Client: The target is oligoribonuclease from Pseudoalteromonas translucida: MNINKSNLIWLDLEMTGLEPETDKILEIATVVTDADLNILAEGPTIAIHQSNELLDNMDEWCTTQHGKSGLTARCKASTYDEAYAVEQTIAFLKQWVPAGASPMCGNSIGQDRRFMNKYMRELEDFFHYRNLDVSTIKELARRWKPEVLAQVNKKGSHLALDDIKDSIMELKVYREKFFNL

The starting minibinder is: MSDDFLEMFELLLDDDGLSPRDRRTIERMRFEFEKNGEDILSEEWQEYVYRLMRRYRRRLRRRRRRQ

Folding the sequences together gives this model.
């Protein structure tokens, strides 16, 4: 099927915190859409093993949220490392998008790219260097048409696959309600 | 609205009296609030922020009395 240079790769990471130098990746998910934002395929969702010491020293927000979602338990139980996650994710993406063709799509995706530059460099290099950051459009909507923001209803589950689907839905709202197409 | 919480985050993050653990938590909450919107703050998290703000206001009052 269906390698197309116009397909878009959506990505989300869950992490132990905000600082790549001291924090680690806990989960990665990817979704491929076409240019019109129709989901074509969902990639593997991979919880990455991390030590109990690392997981027990997260900030209180992360500890609570990743505990409630079950992500902490999945990371403790996981046998997968970052290299495995990279390998499986690239194997999936290759079926849909040529290397280097898609921007990295998501919300606040520059933060994810900082972590990938440190921990998943081969996967980062699979993307074009540009980002498709939905939060950029959110910043414009907040300033120019703030009523549109009330129409964005995210689950906010803090699981990577669900957060991707929230980001895709958010961009669809902006296409419908913010852009004049 | 979100403006009250964003202001509280900024006040807390500027406070030298905020513990390192609470600082990391507030930084993460600010990031998530900005990324995912106002609905990420459960009643429990709102009460956490209010508790830190009460401590912050007490610190300011002590400083003003000492002049």
């Amino acid at each position: 099927m269906n390698i197309n240079k116009s397909n878009l790769i959506w990505l989300d990471l869950e992490m132990t915190g905000l600082e790549p130098e001291t924090d680690k990746i806990l989960e990665i998910a990817t979704v491929v859409t076409d240019a019109d934002l129709n989901i074509l395929a969902e990639g593997p969702t991979i919880a990455i093993h991390q030590s109990n010491e690392l997981l027990d020293n997260m900030d209180e927000w992360c500890t609570t949220q990743h505990g409630k979602s079950g992500l902490t338990a999945r990371c403790k139980a996981s046998t997968y490392d970052e290299a495995y996650a990279v390998e499986q994710t690239i194997a999936f993406l290759k079926q849909w998008v040529p290397a280097g063709a898609s921007p990295m799509c998501g919300n606040s995706i520059g933060q994810d790219r900082r972590f990938m530059n440190k921990y998943m460099r081969e996967l980062e290099d699979f993307f074009h260097y540009r980002n498709l950051d939905v939060s950029t459009i959110k910043e414009l909507a907040r300033r120019w048409k703030p009523e549109v923001l009330a129409q964005v209803n995210k689950k906010g589950s803090h699981l990577a696959l669900d957060d991707i689907k929230d980001s895709i839905m958010e961009l669809k709202v902006y296409r419908e309600k913010f852009f004049n197409l | 609205m979100s403006d009250d919480f964003l202001e509280m985050f900024e006040l807390l993050l500027d406070d030298d009296g905020l513990s390192p653990r609470d600082r990391r938590t507030i930084e993460r909450m600010r990031f998530e609030f900005e990324k995912n919107g106002e609905d990420i703050l459960s009643e429990e998290w709102q009460e956490y922020v209010y508790r830190l703000m009460r401590r912050y206001r007490r610190r300011l009052r002590r400083r003003r009395r000492r002049q």

Consultant: All structures and binding effects here are computed predictions, not experimental measurements.

Client: What does R28Y do, in the binder's second helix?

Consultant: It comes out ahead in the prediction and is kept. Arginine already rests against target L18, W61 and C62. Tyrosine preserves that, reaches G17 and hydrogen-bonds to the M15 backbone. A flat ring probably fits this largely uncharged patch better than a flexible, charged chain.

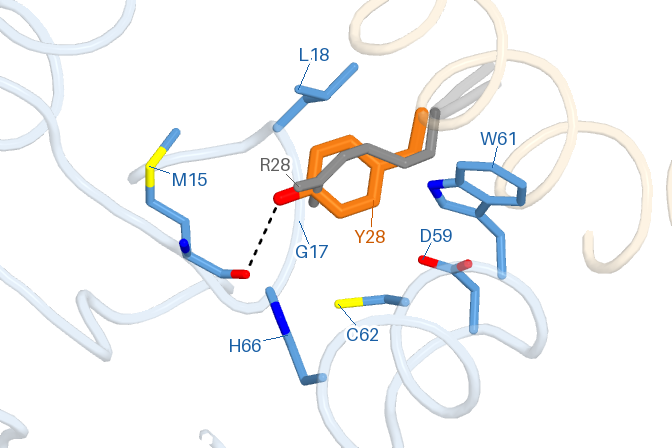
R28Y, with the old side chain gray, the new one orange, and target residues including M15, L18 and W61 blue. Here and below, any dashes link polar atoms that lie close in one sampled model; the text goes by what most predictions agree on, which may be fewer bonds.

Client: What about D3V, F5W and T25G together?

Consultant: Predicted binding is essentially unchanged, so they are not kept. Binder positions 3 and 5, in the first helix, make no lasting target contact, and position 25 only grazes target D59 and W61 as either residue.

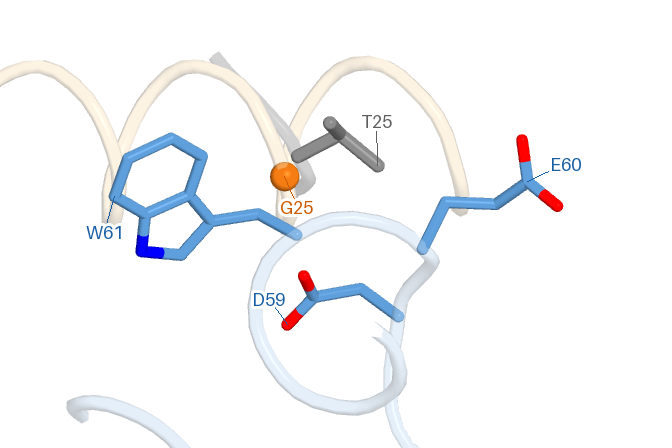
T25G beside target D59, E60 and W61.

Client: And R24H, in the second helix?

Consultant: It ranks about level with the best design so far and is set aside. Arginine merely brushes target D59, whereas histidine hydrogen-bonds to target D23 and D59, without evident benefit.

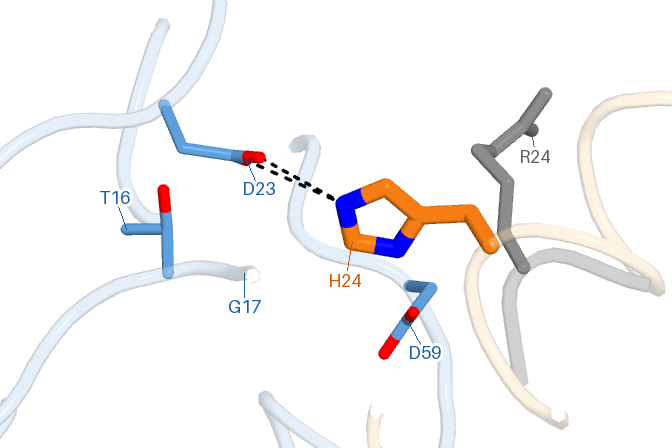
R24H near target D23 and D59.

Client: How does the loop replacement I40V fare?

Consultant: It scores about the same, so isoleucine stays. Both branched, nonpolar side chains lean on target W61.

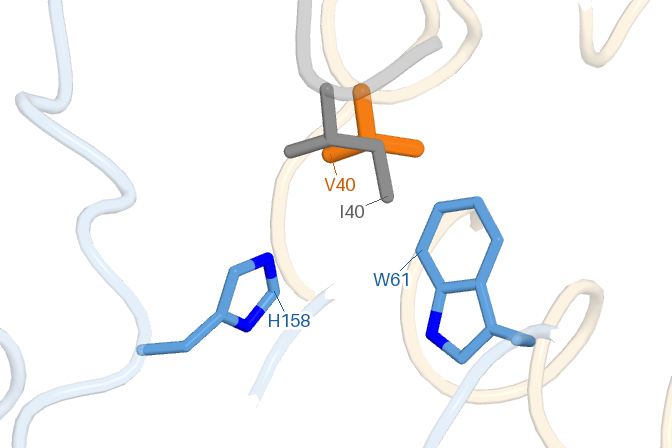
I40V with target W61 and H158.

Client: Suppose E34D, N36E and W45S are combined?

Consultant: That mutant ranks lower. Position 34 keeps its backbone hydrogen bond to target K138, but E36 brings negative charge near target D163 and D166. In the third helix, serine trades tryptophan's packing against target E60, W61 and T64 for a hydrogen bond to W61. Repulsion, lost packing or both could be responsible.

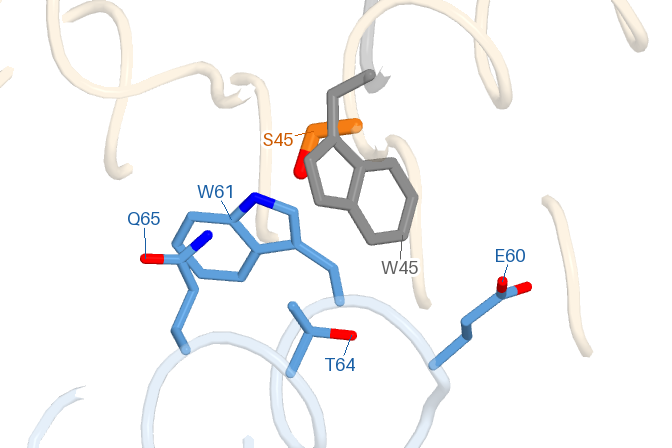
W45S facing target E60, W61, T64 and Q65.

Client: What about W45L alone?

Consultant: Predicted binding is slightly improved, and it joins R28Y in the best design so far. Leucine covers target E60, W61 and T64 as tryptophan does, and also lies against Q65. A smaller nonpolar side chain seems sufficient here.

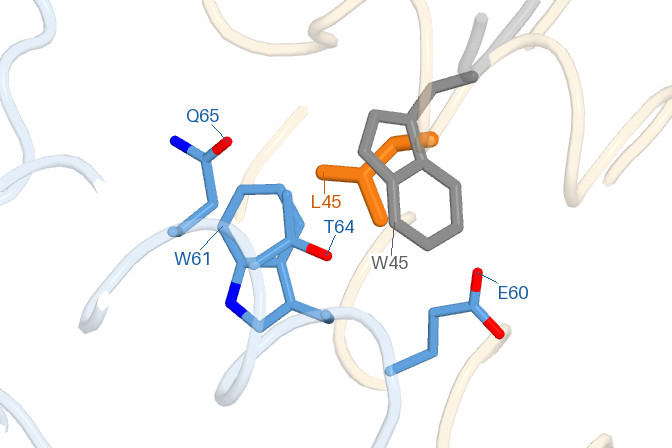
W45L facing target E60, W61, T64 and Q65.

Client: And K35E, in the second helix?

Consultant: It is far less likely to bind, by the model. Lysine forms a salt bridge with target D12 and rests against N107. Glutamate loses both, instead pairing with target K138 and hydrogen-bonding to S108 and S135. These apparently cannot substitute for a positive charge beside D12.

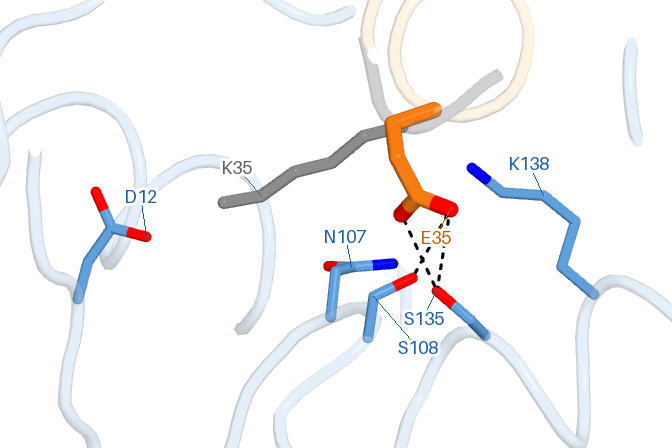
K35E among target D12, N107, S108, S135 and K138.

Client: How about Y28R, R30Q and F31Y?

Consultant: This mutant scores far below the best design so far. Arginine retains the bond to the target's M15 backbone but loses the packing on T16, G17 and C62. Binder position 30 has no stable contact, and either ring at 31 meets target L18, S108 and Q111. Losing Y28 is a plausible cause, though it is not isolated.

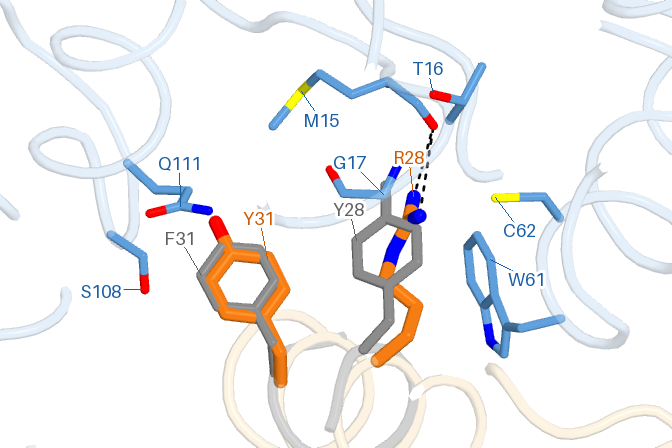
Y28R and F31Y with target residues including M15, W61, S108 and Q111.

Client: What happens with D14A, T25G and R64G?

Consultant: The mutant ranks higher, and all three are carried forward. Binder positions 14 and 64 stay off the interface. Glycine gives up threonine's packing against target D59, while binder R21 settles onto D59 and forms a salt bridge with target E60. Glycine may make room, but it also appears in the earlier neutral combination, so no single replacement earns the credit.

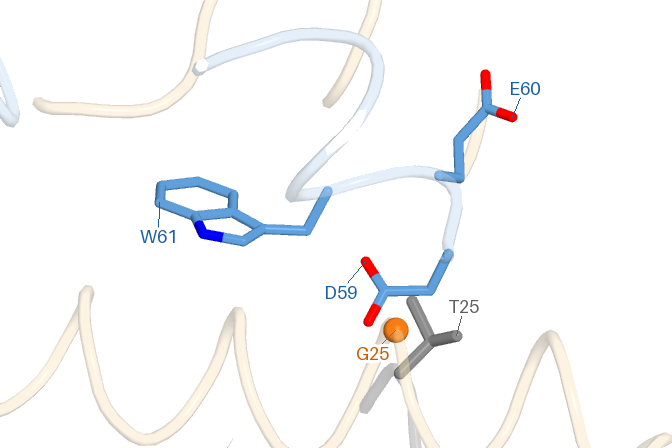
T25G next to target D59, E60 and W61.

Client: And S19A, in a binder loop?

Consultant: The prediction hardly moves, and serine stays. Neither residue holds a contact with the target.

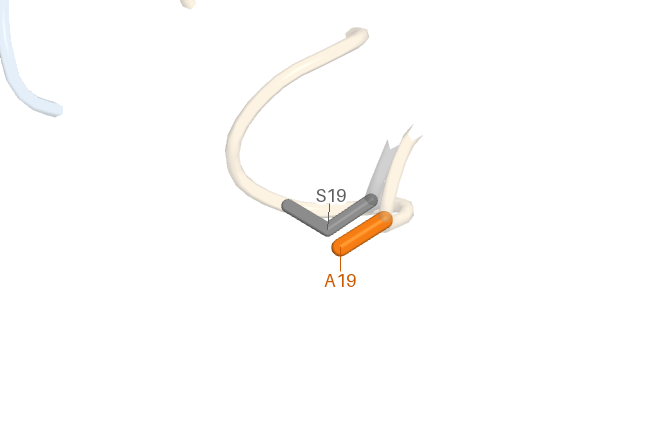
S19A, with no target residue close enough to draw.

Client: What of Y28R with N36Q and R55E?

Consultant: Predicted binding is reduced. Arginine again covers less than tyrosine, losing packing against target M15, T16, G17 and C62. Q36 gains a hydrogen bond to target H158, and binder position 55 remains out of contact. Suspicion again falls on position 28, without proof.

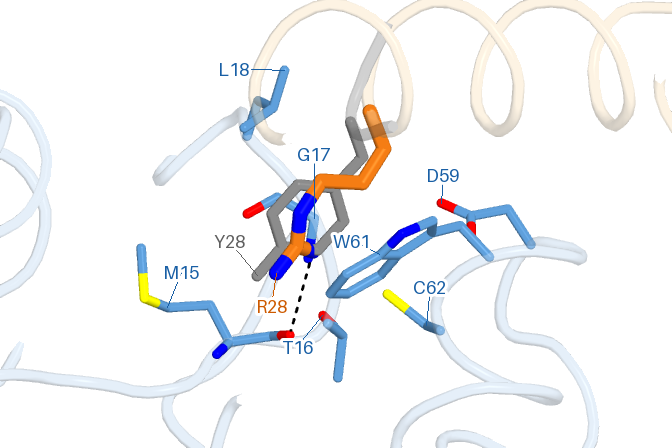
Y28R beside target M15 through L18, W61 and C62.

Client: How does D3T do?

Consultant: It ranks about the same and is not adopted. This first-helix position has no persistent target contact either way.

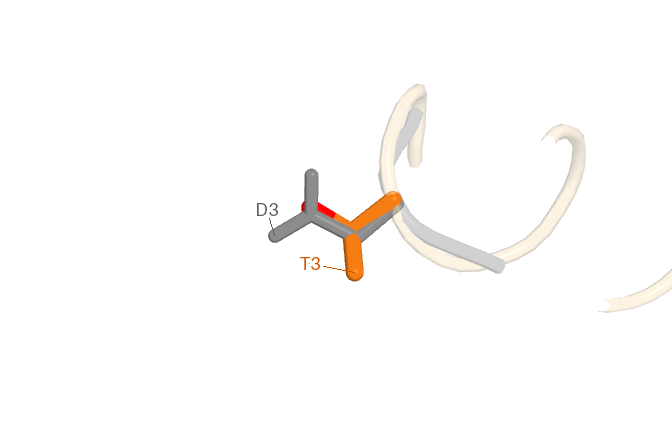
D3T, with no target residue within drawing range.

Client: And F31W, in the second helix?

Consultant: It comes out roughly level in the prediction, so phenylalanine remains. Tryptophan keeps the contacts with target L18, S108 and Q111 and adds M15, suggesting room for a larger ring but little reward.

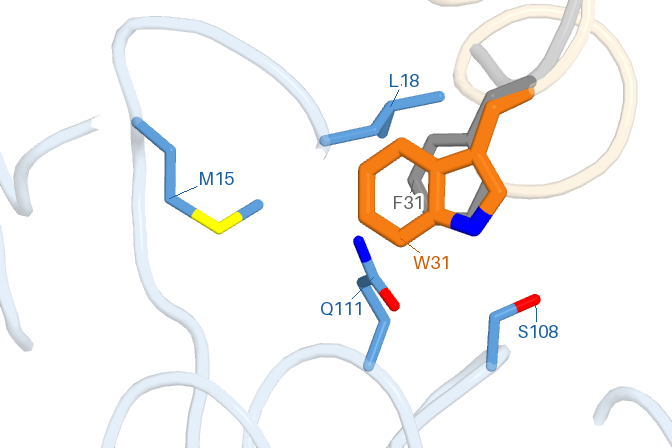
F31W against target M15, L18, S108 and Q111.

Client: What about E27M, Y28W and I40Q?

Consultant: Together they come out far behind in the prediction. Position 27 only skims target L18, before and after. Tryptophan covers the same residues as tyrosine, but its hydrogen bond goes to the backbone of target T16 instead of M15. Glutamine abandons isoleucine's contacts with target W61 and H158. The altered ring fit or the lost nonpolar contact may each contribute.

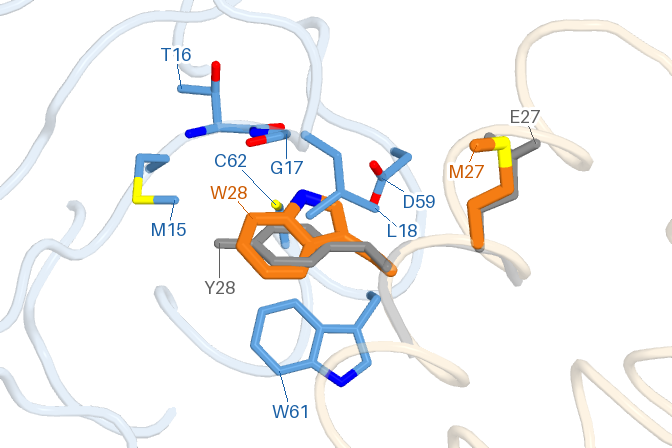
Y28W and E27M near target M15, T16, L18 and W61.

Client: And R21H, in the second helix?

Consultant: Predicted binding is about unchanged, and arginine stays. Histidine loses the hydrogen bond to the target's M58 backbone, the packing on D59 and the salt bridge with E60. Those contacts therefore seem dispensable, which weakens them as an explanation for the earlier gain.

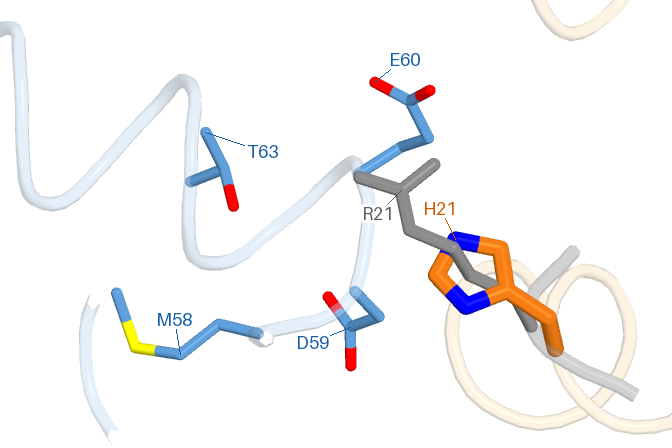
R21H by target M58, D59, E60 and T63.

Client: How does M29L compare?

Consultant: It scores below the best design so far. Both side chains reach from the second helix to target W61, so the contacts offer no clear explanation. Flexible methionine may simply follow that ring better than branched leucine.

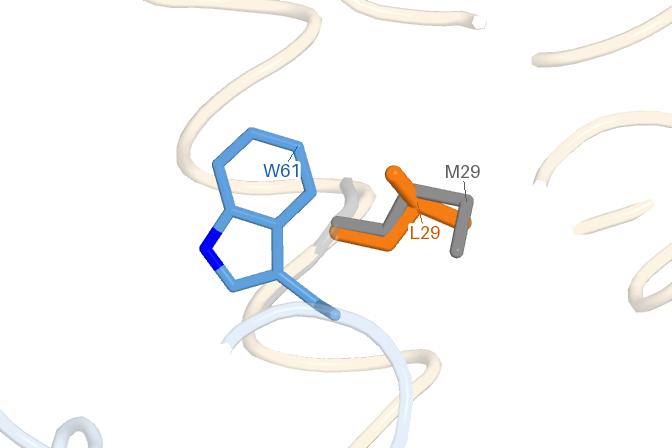
M29L against target W61.

Client: And Y28S?

Consultant: By the model, it is less likely to bind. Serine still touches target W61 and hydrogen-bonds to D59, but loses the M15 backbone bond and the packing on M15 through L18 and C62. It is probably too small for this patch.

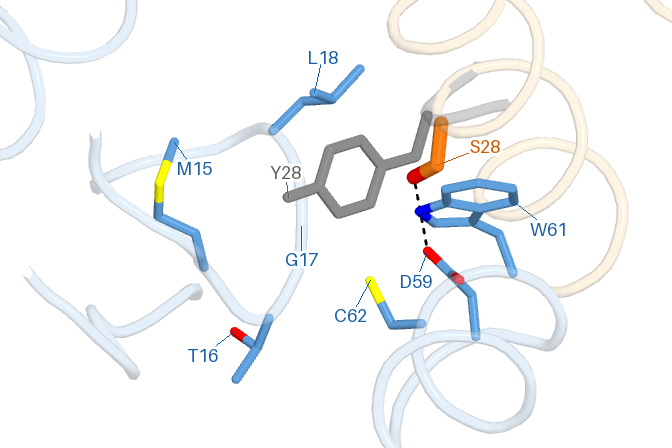
Y28S with target M15 through L18, D59, W61 and C62.

Client: Which design is best overall?

Consultant: The one carrying D14A, T25G, R28Y, W45L and R64G. It ranks far higher than the start, with moderate confidence in its predicted interface: MSDDFLEMFELLLADDGLSPRDRRGIEYMRFEFEKNGEDILSEELQEYVYRLMRRYRRRLRRRGRRQ

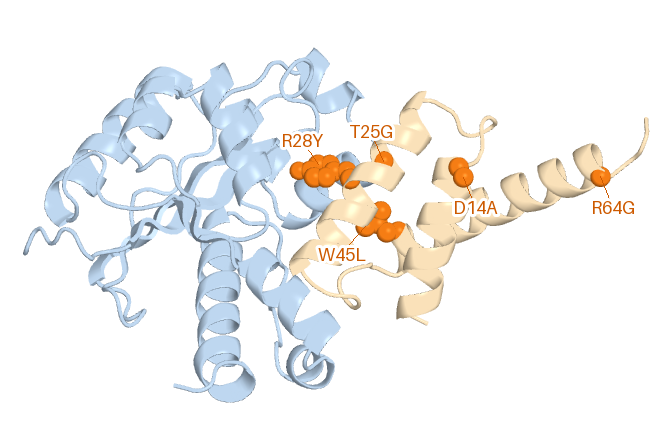
The final complex, with the target pale blue, the binder pale orange, and side chains that differ from the start as orange spheres.

Client: So what does this target want from a binder?

Consultant: The predictions favor tyrosine at binder position 28, spanning target M15 through L18, W61 and C62, and lysine at 35, paired with target D12. Around target W61 they favor nonpolar side chains: methionine at 29, isoleucine or valine at 40, and, slightly, leucine over tryptophan at 45. Position 31 accepts phenylalanine or tryptophan, while extra polar contacts from 21 and 24 appear to add little.

They disfavor glutamate at 35, serine or arginine at 28, and leucine at 29. Glutamate at 36, tryptophan at 28 and polar residues at 40 or 45 also deserve caution, though that evidence comes only from combined replacements.